The target was an HTH-type transcriptional regulator from Syntrophomonas.

Target sequence: MEQERLLQARDIMVDAFGRVYAMFGMPEVVGRIYGLLFFSEQPLGLEDIASELEVSKATVSIHIRFLEGMKNVRKVWVKGSRRDYYEAERNTGKIMTEHLQSSFINEREITLEAAGRSREVLNDLRQSSDPAILQQTSLFGQYLDNLEEDYEWSLQFFKQMVEAWDKRQNR

Starting minibinder sequence: MTNKQRVEQAIREGREDVAANPGLPPAQRRFLERNLERVVQLAAFFDDDDDFGREQLRLQIDRVDFLRSRARQ

Predicted structure:
Amino acid sequence: MEQERLLQARDIMVDAFGRVYAMFGMPEVVGRIYGLLFFSEQPLGLEDIASELEVSKATVSIHIRFLEGMKNVRKVWVKGSRRDYYEAERNTGKIMTEHLQSSFINEREITLEAAGRSREVLNDLRQSSDPAILQQTSLFGQYLDNLEEDYEWSLQFFKQMVEAWDKRQNR
Amino acid sequence: MTNKQRVEQAIREGREDVAANPGLPPAQRRFLERNLERVVQLAAFFDDDDDFGREQLRLQIDRVDFLRSRARQ
């Protein structure tokens, strides 16, 4: 009746969040767990989530740690229970901002690590007696310098955005 | 013109700037393209209905202006 219609509305959104998270390269079940928690009046435990989504508790346990690490969900204390319960962060703009910041930080770390190894090779080539090699070594060094600057500026930008969300939330 | 419309226009122009510069090193081209796409994704969550949304969109405009300045070098 009306309760079944409420569950229908929830399940439409659980399916949609599954597809949204899949667009970002995550397993669909991750988005389904988030959607279920988003539309739950109370925090849910792993067994509750597993039952509602018809997946194993082990599956829920693996993926909810991922959601917790991304701050899409948070662990909450439920009076009278020692089990872990979870609730969704419902500010989706904040979630997206933090997700894109984390993706950028990972990209930056990979790129800067590679840039360091590349610069070591360039340093060895600075001893070359070939003027064409020396010129290209200097040019590649400039490319690495510019890339490092671009990542640093962009990192500060993401920090400003997340800080603005944190301040809004604490009001 | 709304800040949402300004961001969308700036993204299109920024993508044109990147495409128009064949001298961009491949890694820098990928950086610019990925960060323009990140602007697209973030802008979808803001609108001009309140001051917070307008300011977030303004930050995206500033970011695209930076990316465009790098694309033109």
């Amino acid at each position: 009746m009306e309760q079944e219609r409420l569950l229908q509305a929830r399940d439409i959104m659980v399916d949609a969040f599954g597809r949204v998270y899949a667009m970002f390269g995550m397993p669909e079940v991750v988005g389904r767990i988030y959607g279920l928690l988003f539309f739950s009046e109370q925090p849910l435990g792993l067994e509750d989530i597993a039952s509602e989504l018809e997946v194993s508790k082990a599956t829920v346990s693996i993926h909810i740690r991922f959601l917790e690490g991304m701050k899409n969900v948070r662990k909450v204390w439920v009076k009278g229970s020692r089990r872990d319960y979870y609730e969704a962060e419902r500010n989706t703009g904040k979630i997206m901002t933090e997700h894109l910041q984390s993706s950028f930080i990972n990209e930056r770390e990979i790129t800067l690590e590679a840039a360091g190894r590349s610069r070591e090779v360039l340093n060895d080539l600075r001893q070359s007696s070939d003027p064409a090699i020396l010129q290209q070594t200097s040019l590649f060094g400039q490319y690495l310098d510019n890339l490092e600057e671009d990542y640093e500026w962009s990192l500060q930008f993401f920090k400003q955005m997340v800080e603005a969300w944190d301040k809004r939330q604490n009001r | 013109m709304t800040n949402k419309q300004r961001v969308e226009q700036a993204i299109r122009e920024g993508r044109e700037d990147v495409a128009a510069n064949p001298g961009l090193p491949p890694a820098q081209r990928r950086f610019l393209e990925r960060n323009l796409e990140r602007v697209v994704q973030l802008a979808a969550f803001f609108d001009d209905d309140d001051d917070f949304g307008r300011e977030q969109l303004r930050l995206q405009i500033d970011r695209v202006d930076f990316l465009r300045s790098r694309a033109r070098q």

All structures and binding effects described here were predicted by computation, not measured.

Under the first mutant, p.Phe46Leu, interaction with the target was predicted to be strongly disfavoured. The binder's Phe46, in the loop between helices 2 and 3, had rested against the target's Trp165. With leucine, no reliable bound arrangement emerged, suggesting that the smaller side chain could not stand in for the ring in this setting.

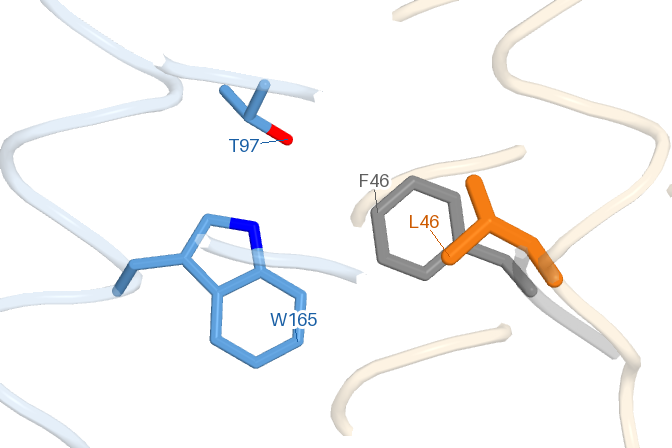
The p.Phe46Leu mutant laid onto the earlier pose, with the old side chain gray, the new one orange, and target Thr97 and Trp165 blue. Here and below, any dashes link polar atoms that lie close in one sampled model; a bond that most other predictions lack is treated as absent in the text.

Against the working design, still the starting sequence, p.Leu42Phe/p.Phe46Trp was predicted to make a far poorer binder. Leu42 on binder helix 2 had nestled among target Met96, Thr97, Leu100 and Met161, while Phe46 met target Trp165. The mutant could not be placed with confidence. Both replacements added bulk, so crowding at either site was plausible.

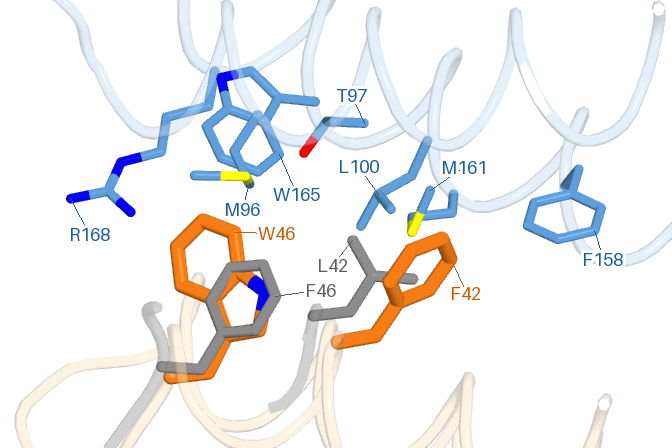
The p.Leu42Phe/p.Phe46Trp replacements near target Met96, Leu100, Met161 and Trp165.

The change p.Asn35His/p.Arg38Val left the binder's modelled hold much looser. On binder helix 2, Asn35 had only grazed target Phe104 and Phe158, whereas Arg38 had leaned on Phe104 and formed a salt bridge with target Glu107. No convincing complex remained. Valine lacked arginine's reach and charge, although the histidine may also have contributed.

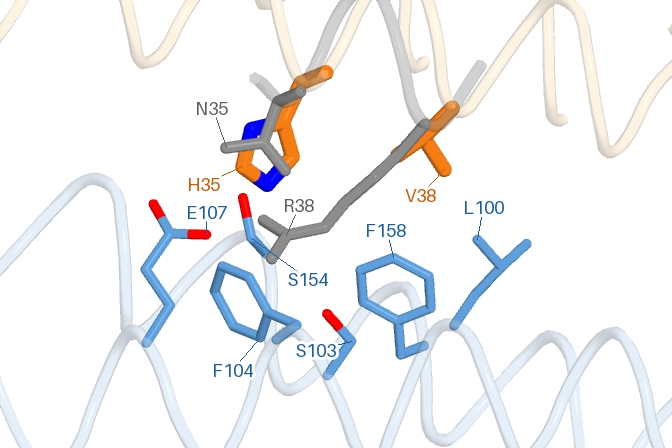
The p.Asn35His/p.Arg38Val replacements beside target Phe104, Glu107 and Phe158.

With p.Phe45Met, binding was predicted to be disfavoured. Phe45, at the end of binder helix 2, had covered target Thr92, Gly93 and Met96, and the mutant's position on the target was uncertain. A flat ring probably suited the shallow surface over a glycine better than a flexible chain did.

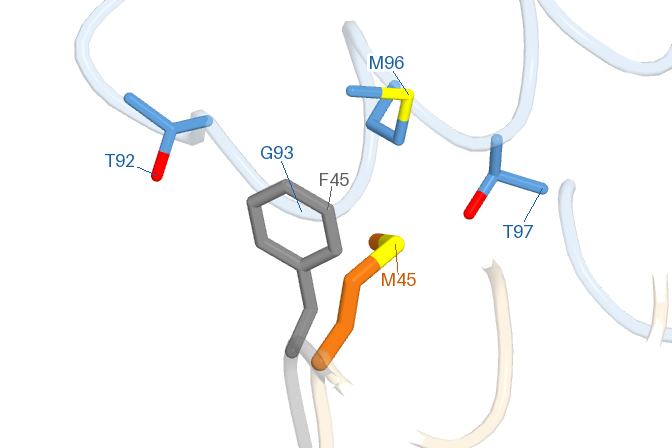
The p.Phe45Met replacement with target Thr92, Gly93 and Met96.

Compared with the working design, p.Phe31Asn/p.Phe46Tyr was expected to bind far more poorly. Phe31 on binder helix 2 had lain against target Asp150 and Tyr151, and Phe46 against target Trp165. Both replacements added polarity to packing sites, a possible reason why no dependable binding mode appeared, but their effects could not be separated.

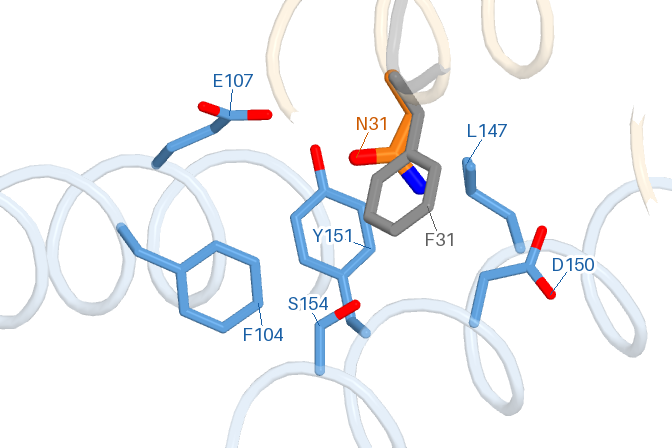
The p.Phe31Asn replacement laid onto the earlier pose, near target Phe104, Asp150 and Tyr151.

Next came p.Phe46Leu/p.Gln56Met, and the predicted hold was tighter. Binder Leu46 only brushed target Trp165. On helix 3, however, where Gln56 had hardly reached target Met161 and Ala164, Met56 packed against both and against Trp165 too. Since p.Phe46Leu alone had fared badly, the rescue pointed to methionine, whose flexible, nonpolar chain apparently fitted this greasy patch. This mutant became the working design.

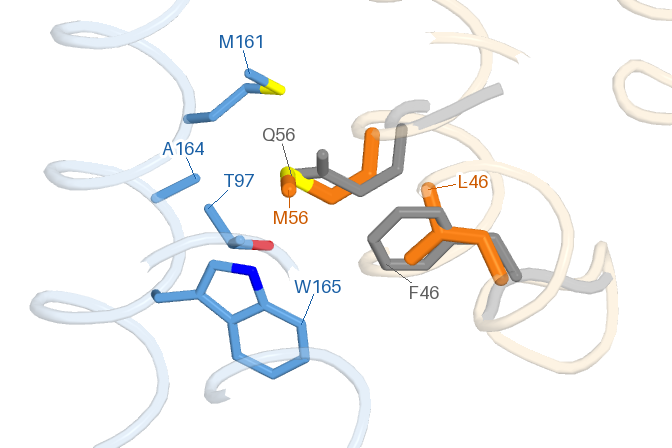
The p.Phe46Leu/p.Gln56Met replacements with target Met161, Ala164 and Trp165.

Under p.Arg38Leu/p.Gln41Leu, the computed interaction was heavily disfavoured. Binder Arg38 had engaged target Phe104 and Glu107, and its helix 2 neighbour Gln41 had touched target Leu100. The leucine pair yielded no trustworthy complex. Losing the salt bridge may have mattered, though neither replacement could be blamed alone.

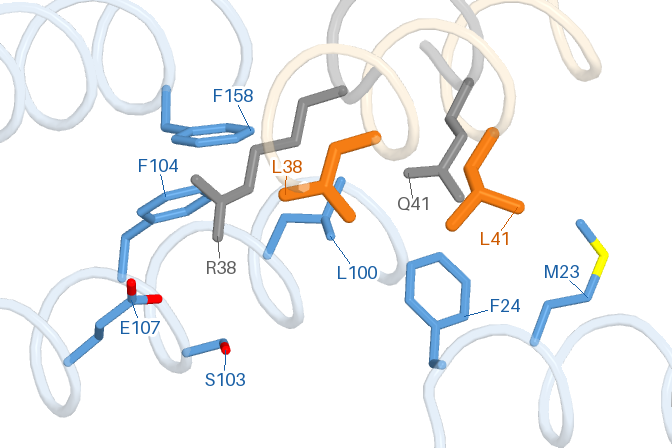
The p.Arg38Leu/p.Gln41Leu replacements near target Leu100, Phe104 and Glu107.

Relative to the working design, p.Arg70Ile was predicted to give a much poorer binder. Arg70, near the end of binder helix 3, had formed salt bridges with target Glu149 and Asp150 while lying against the latter. Short, uncharged isoleucine could offer this acidic patch no such pairing, which may explain why the mutant had no well-defined placement.

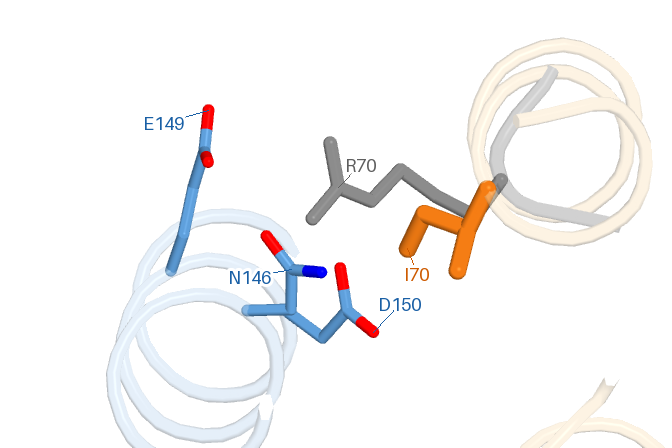
The p.Arg70Ile mutant laid onto the earlier pose, beside target Asn146, Glu149 and Asp150.

The change p.Val7Leu/p.Gln41Phe tightened the modelled hold. Binder position 7, on helix 1, made no lasting target contact before or after. Binder Phe41 kept glutamine's contact with target Leu100 and reached further to Val20, Phe24 and Met96. Elsewhere, binder Phe31 picked up target Phe104, while binder Arg34 and Arg38 stopped packing against Glu107 and Phe104, respectively. A ring filling a hydrophobic recess seemed the likeliest explanation, although Leu7 might have helped within the binder's fold. Both replacements were carried forward.

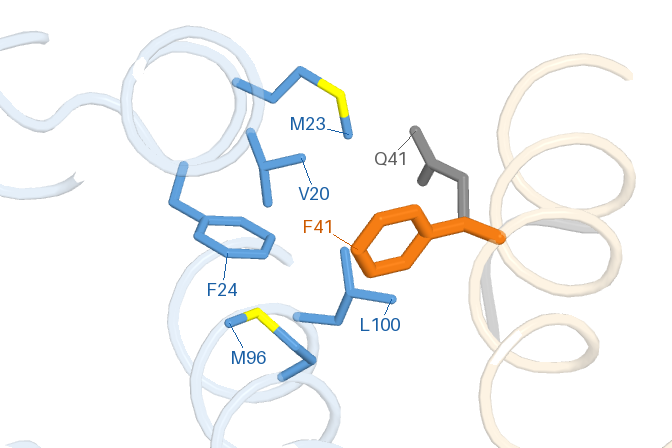
The p.Gln41Phe replacement with target Val20, Phe24, Met96 and Leu100.

With p.Leu59Arg/p.Gln60Lys, association was predicted to be sharply disfavoured. On binder helix 3, Leu59 had skimmed target Phe157 and Gln160, and Gln60 had rested on target Met161. No credible bound structure was found, perhaps because adjacent positive charges were poorly tolerated beside this largely nonpolar surface.

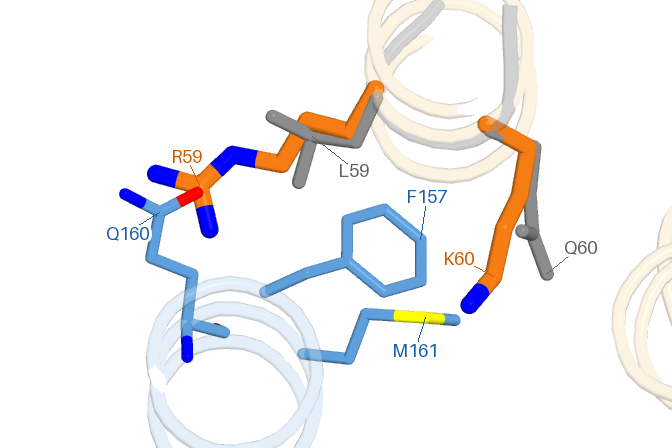
The p.Leu59Arg/p.Gln60Lys mutant laid onto the earlier pose, near target Phe157, Gln160 and Met161.

Against the working design, p.Leu42Phe was expected to make a far poorer binder. The new ring met the same target residues as leucine had: Thr97, Leu100 and Met161. Binder Arg38 regained target Phe104, while binder Phe45 lost target Gly93. The extra bulk may have nudged helix 2, but these modest shifts did not explain so large a penalty.

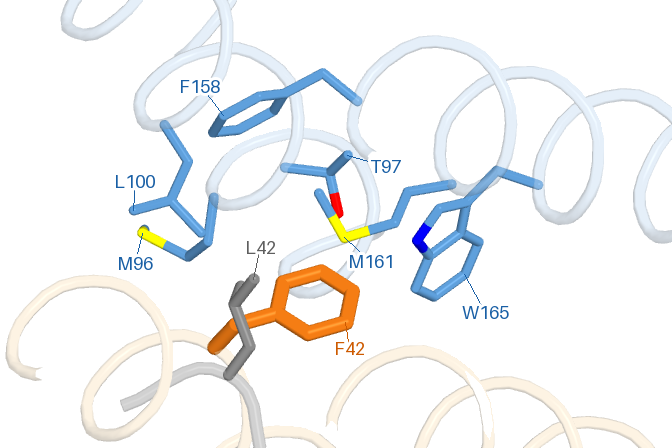
The p.Leu42Phe replacement among target Thr97, Leu100 and Met161.

For p.Phe31Tyr, the predicted effect was a much looser hold. Binder Phe31 had been tucked against target Phe104, Asp150 and Tyr151, but the tyrosine version could not be positioned reliably. The only addition was a hydroxyl group, which may have lacked room or a suitable hydrogen-bond partner.

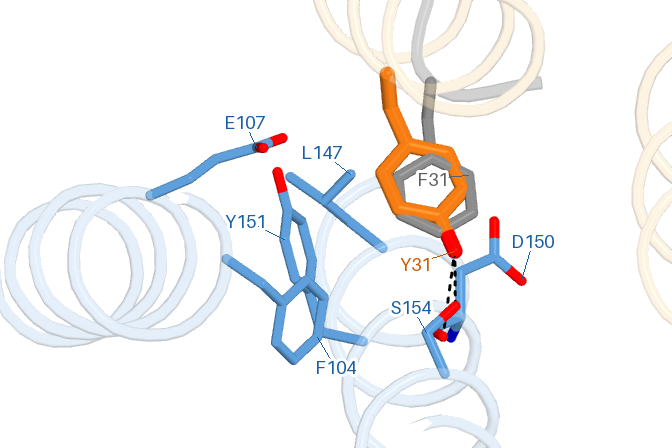
The p.Phe31Tyr replacement beside target Phe104, Asp150 and Tyr151.

Under p.Arg63Gln, interaction with the target was predicted to be favoured. Arg63 on binder helix 3 had lain along target Phe157 and Phe158. Glutamine kept Phe157 and added a hydrogen bond to target Ser154. Binder Arg38 took up Phe158, and contact with target Met161 passed from binder Leu42 to Leu59. A neutral amide plausibly served the serine without putting a charge among the rings. This mutant became the working design.

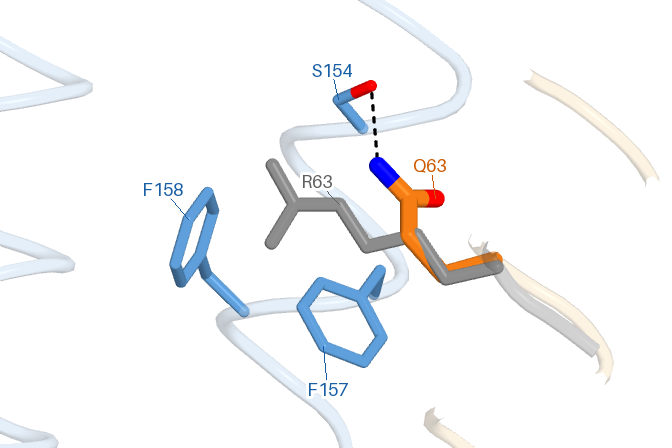
The p.Arg63Gln replacement with target Ser154, Phe157 and Phe158.

Compared with that design, p.Phe31Ile/p.Arg38Ile was modelled as a poorer binder. Binder Ile31 gave up the ring's contacts with target Phe104, Asp150 and Tyr151 and merely grazed Leu147. Binder Ile38 kept target Leu100 and Phe158 and added Phe104, but lost the Glu107 salt bridge. Binder Arg70 also traded a hydrogen bond to the backbone of target Asn146 for simple packing. Any of these losses could have contributed.

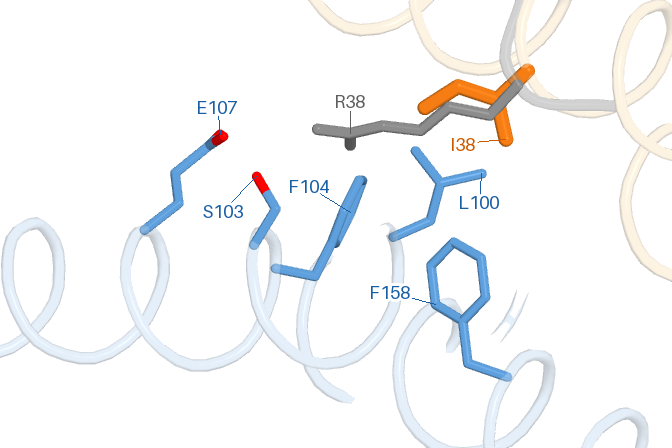
The p.Arg38Ile replacement near target Leu100, Phe104, Glu107 and Phe158.

The single change p.Arg38Leu loosened the computed hold. Leucine sat against target Leu100 and Phe104 but gave up Phe158 and the salt bridge to Glu107. Binder Asn35 gained contact with Phe104 and a hydrogen bond to target Ser154, while binder Phe41 lost target Phe24. The gains apparently did not make up for arginine's combination of a long stem and a charged tip.

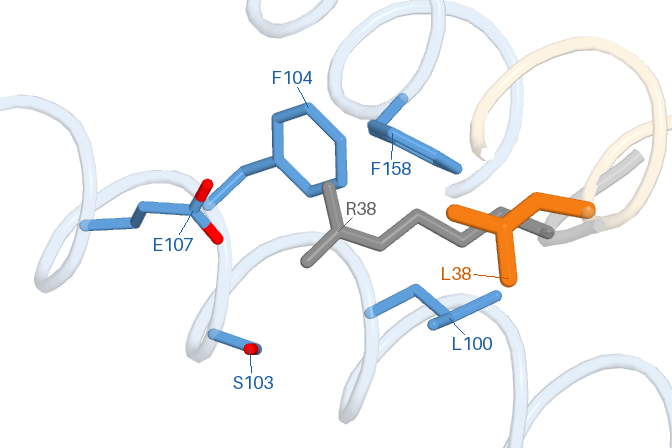
The p.Arg38Leu replacement beside target Leu100, Phe104, Glu107 and Phe158.

With p.Phe31His/p.Leu59Phe, binding was expected to be disfavoured. Binder His31 retained target Asp150 and Tyr151 and hydrogen-bonded to Ser154, but lost Phe104. Binder Phe59 touched target Gln160 and Met161 just as leucine had, and binder Val39 gained target Phe157. Weaker hydrophobic packing at position 31 may have outweighed the new bond, though the bulkier Phe59 could not be ruled out.

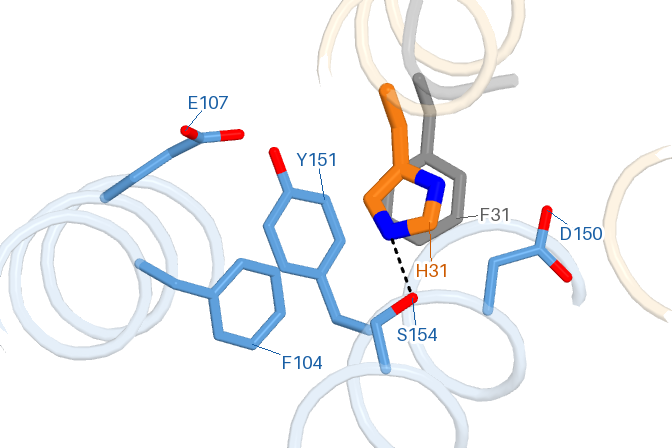
The p.Phe31His replacement with target Phe104, Asp150, Tyr151 and Ser154.

Against the working design, p.Leu42Arg/p.Leu67Asn was predicted to leave a much poorer binder. Binder Leu42 had pressed against target Thr97 and Leu100, while Leu67 on helix 3 had no persistent target contact. The mutant had no clear binding mode. Burying a charge at position 42 was a likely cost, and asparagine may also have destabilised the binder's helix.

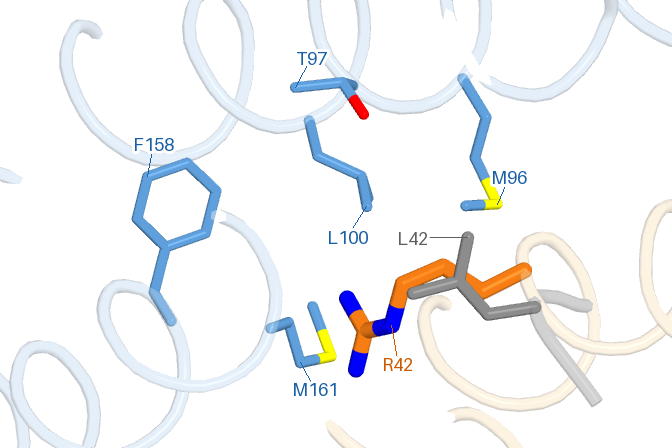
The p.Leu42Arg replacement among target Met96, Thr97, Leu100 and Met161.

The best design overall therefore carried p.Val7Leu/p.Gln41Phe/p.Phe46Leu/p.Gln56Met/p.Arg63Gln. It was predicted to bind far better than the starting minibinder, and its interface was modelled with confidence.

Final sequence: MTNKQRLEQAIREGREDVAANPGLPPAQRRFLERNLERVVFLAAFLDDDDDFGREMLRLQIDQVDFLRSRARQ

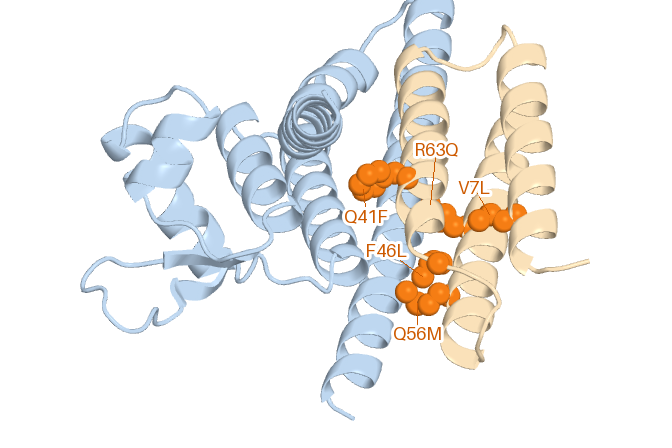
The whole final complex, with the target pale blue, the binder pale orange and the side chains that differ from the start as orange spheres.

Taken together, the predictions favoured a hydrophobic face built from binder helices 2 and 3. On helix 2, that meant Phe31 against target Phe104 and Tyr151, Phe41 reaching target Val20 and Phe24, Leu42 beside target Thr97 and Leu100, and Phe45 over target Gly93. On helix 3, Met56 joined the unvaried Phe52 around target Ala164 and Trp165. The preferred polar residues had specific partners: binder Gln63 with target Ser154, binder Arg38 with target Glu107, and binder Arg70 with target Glu149 and Asp150.

Within the binder, the predictions argued against swapping either of those arginines for an aliphatic residue, enlarging Leu42 to phenylalanine, adding a hydroxyl to Phe31, exchanging Phe45 for methionine, or shrinking Phe46 to leucine without Met56 in place. New positive charges at positions 42, 59 and 60 also looked unpromising, although they were tried only in paired replacements.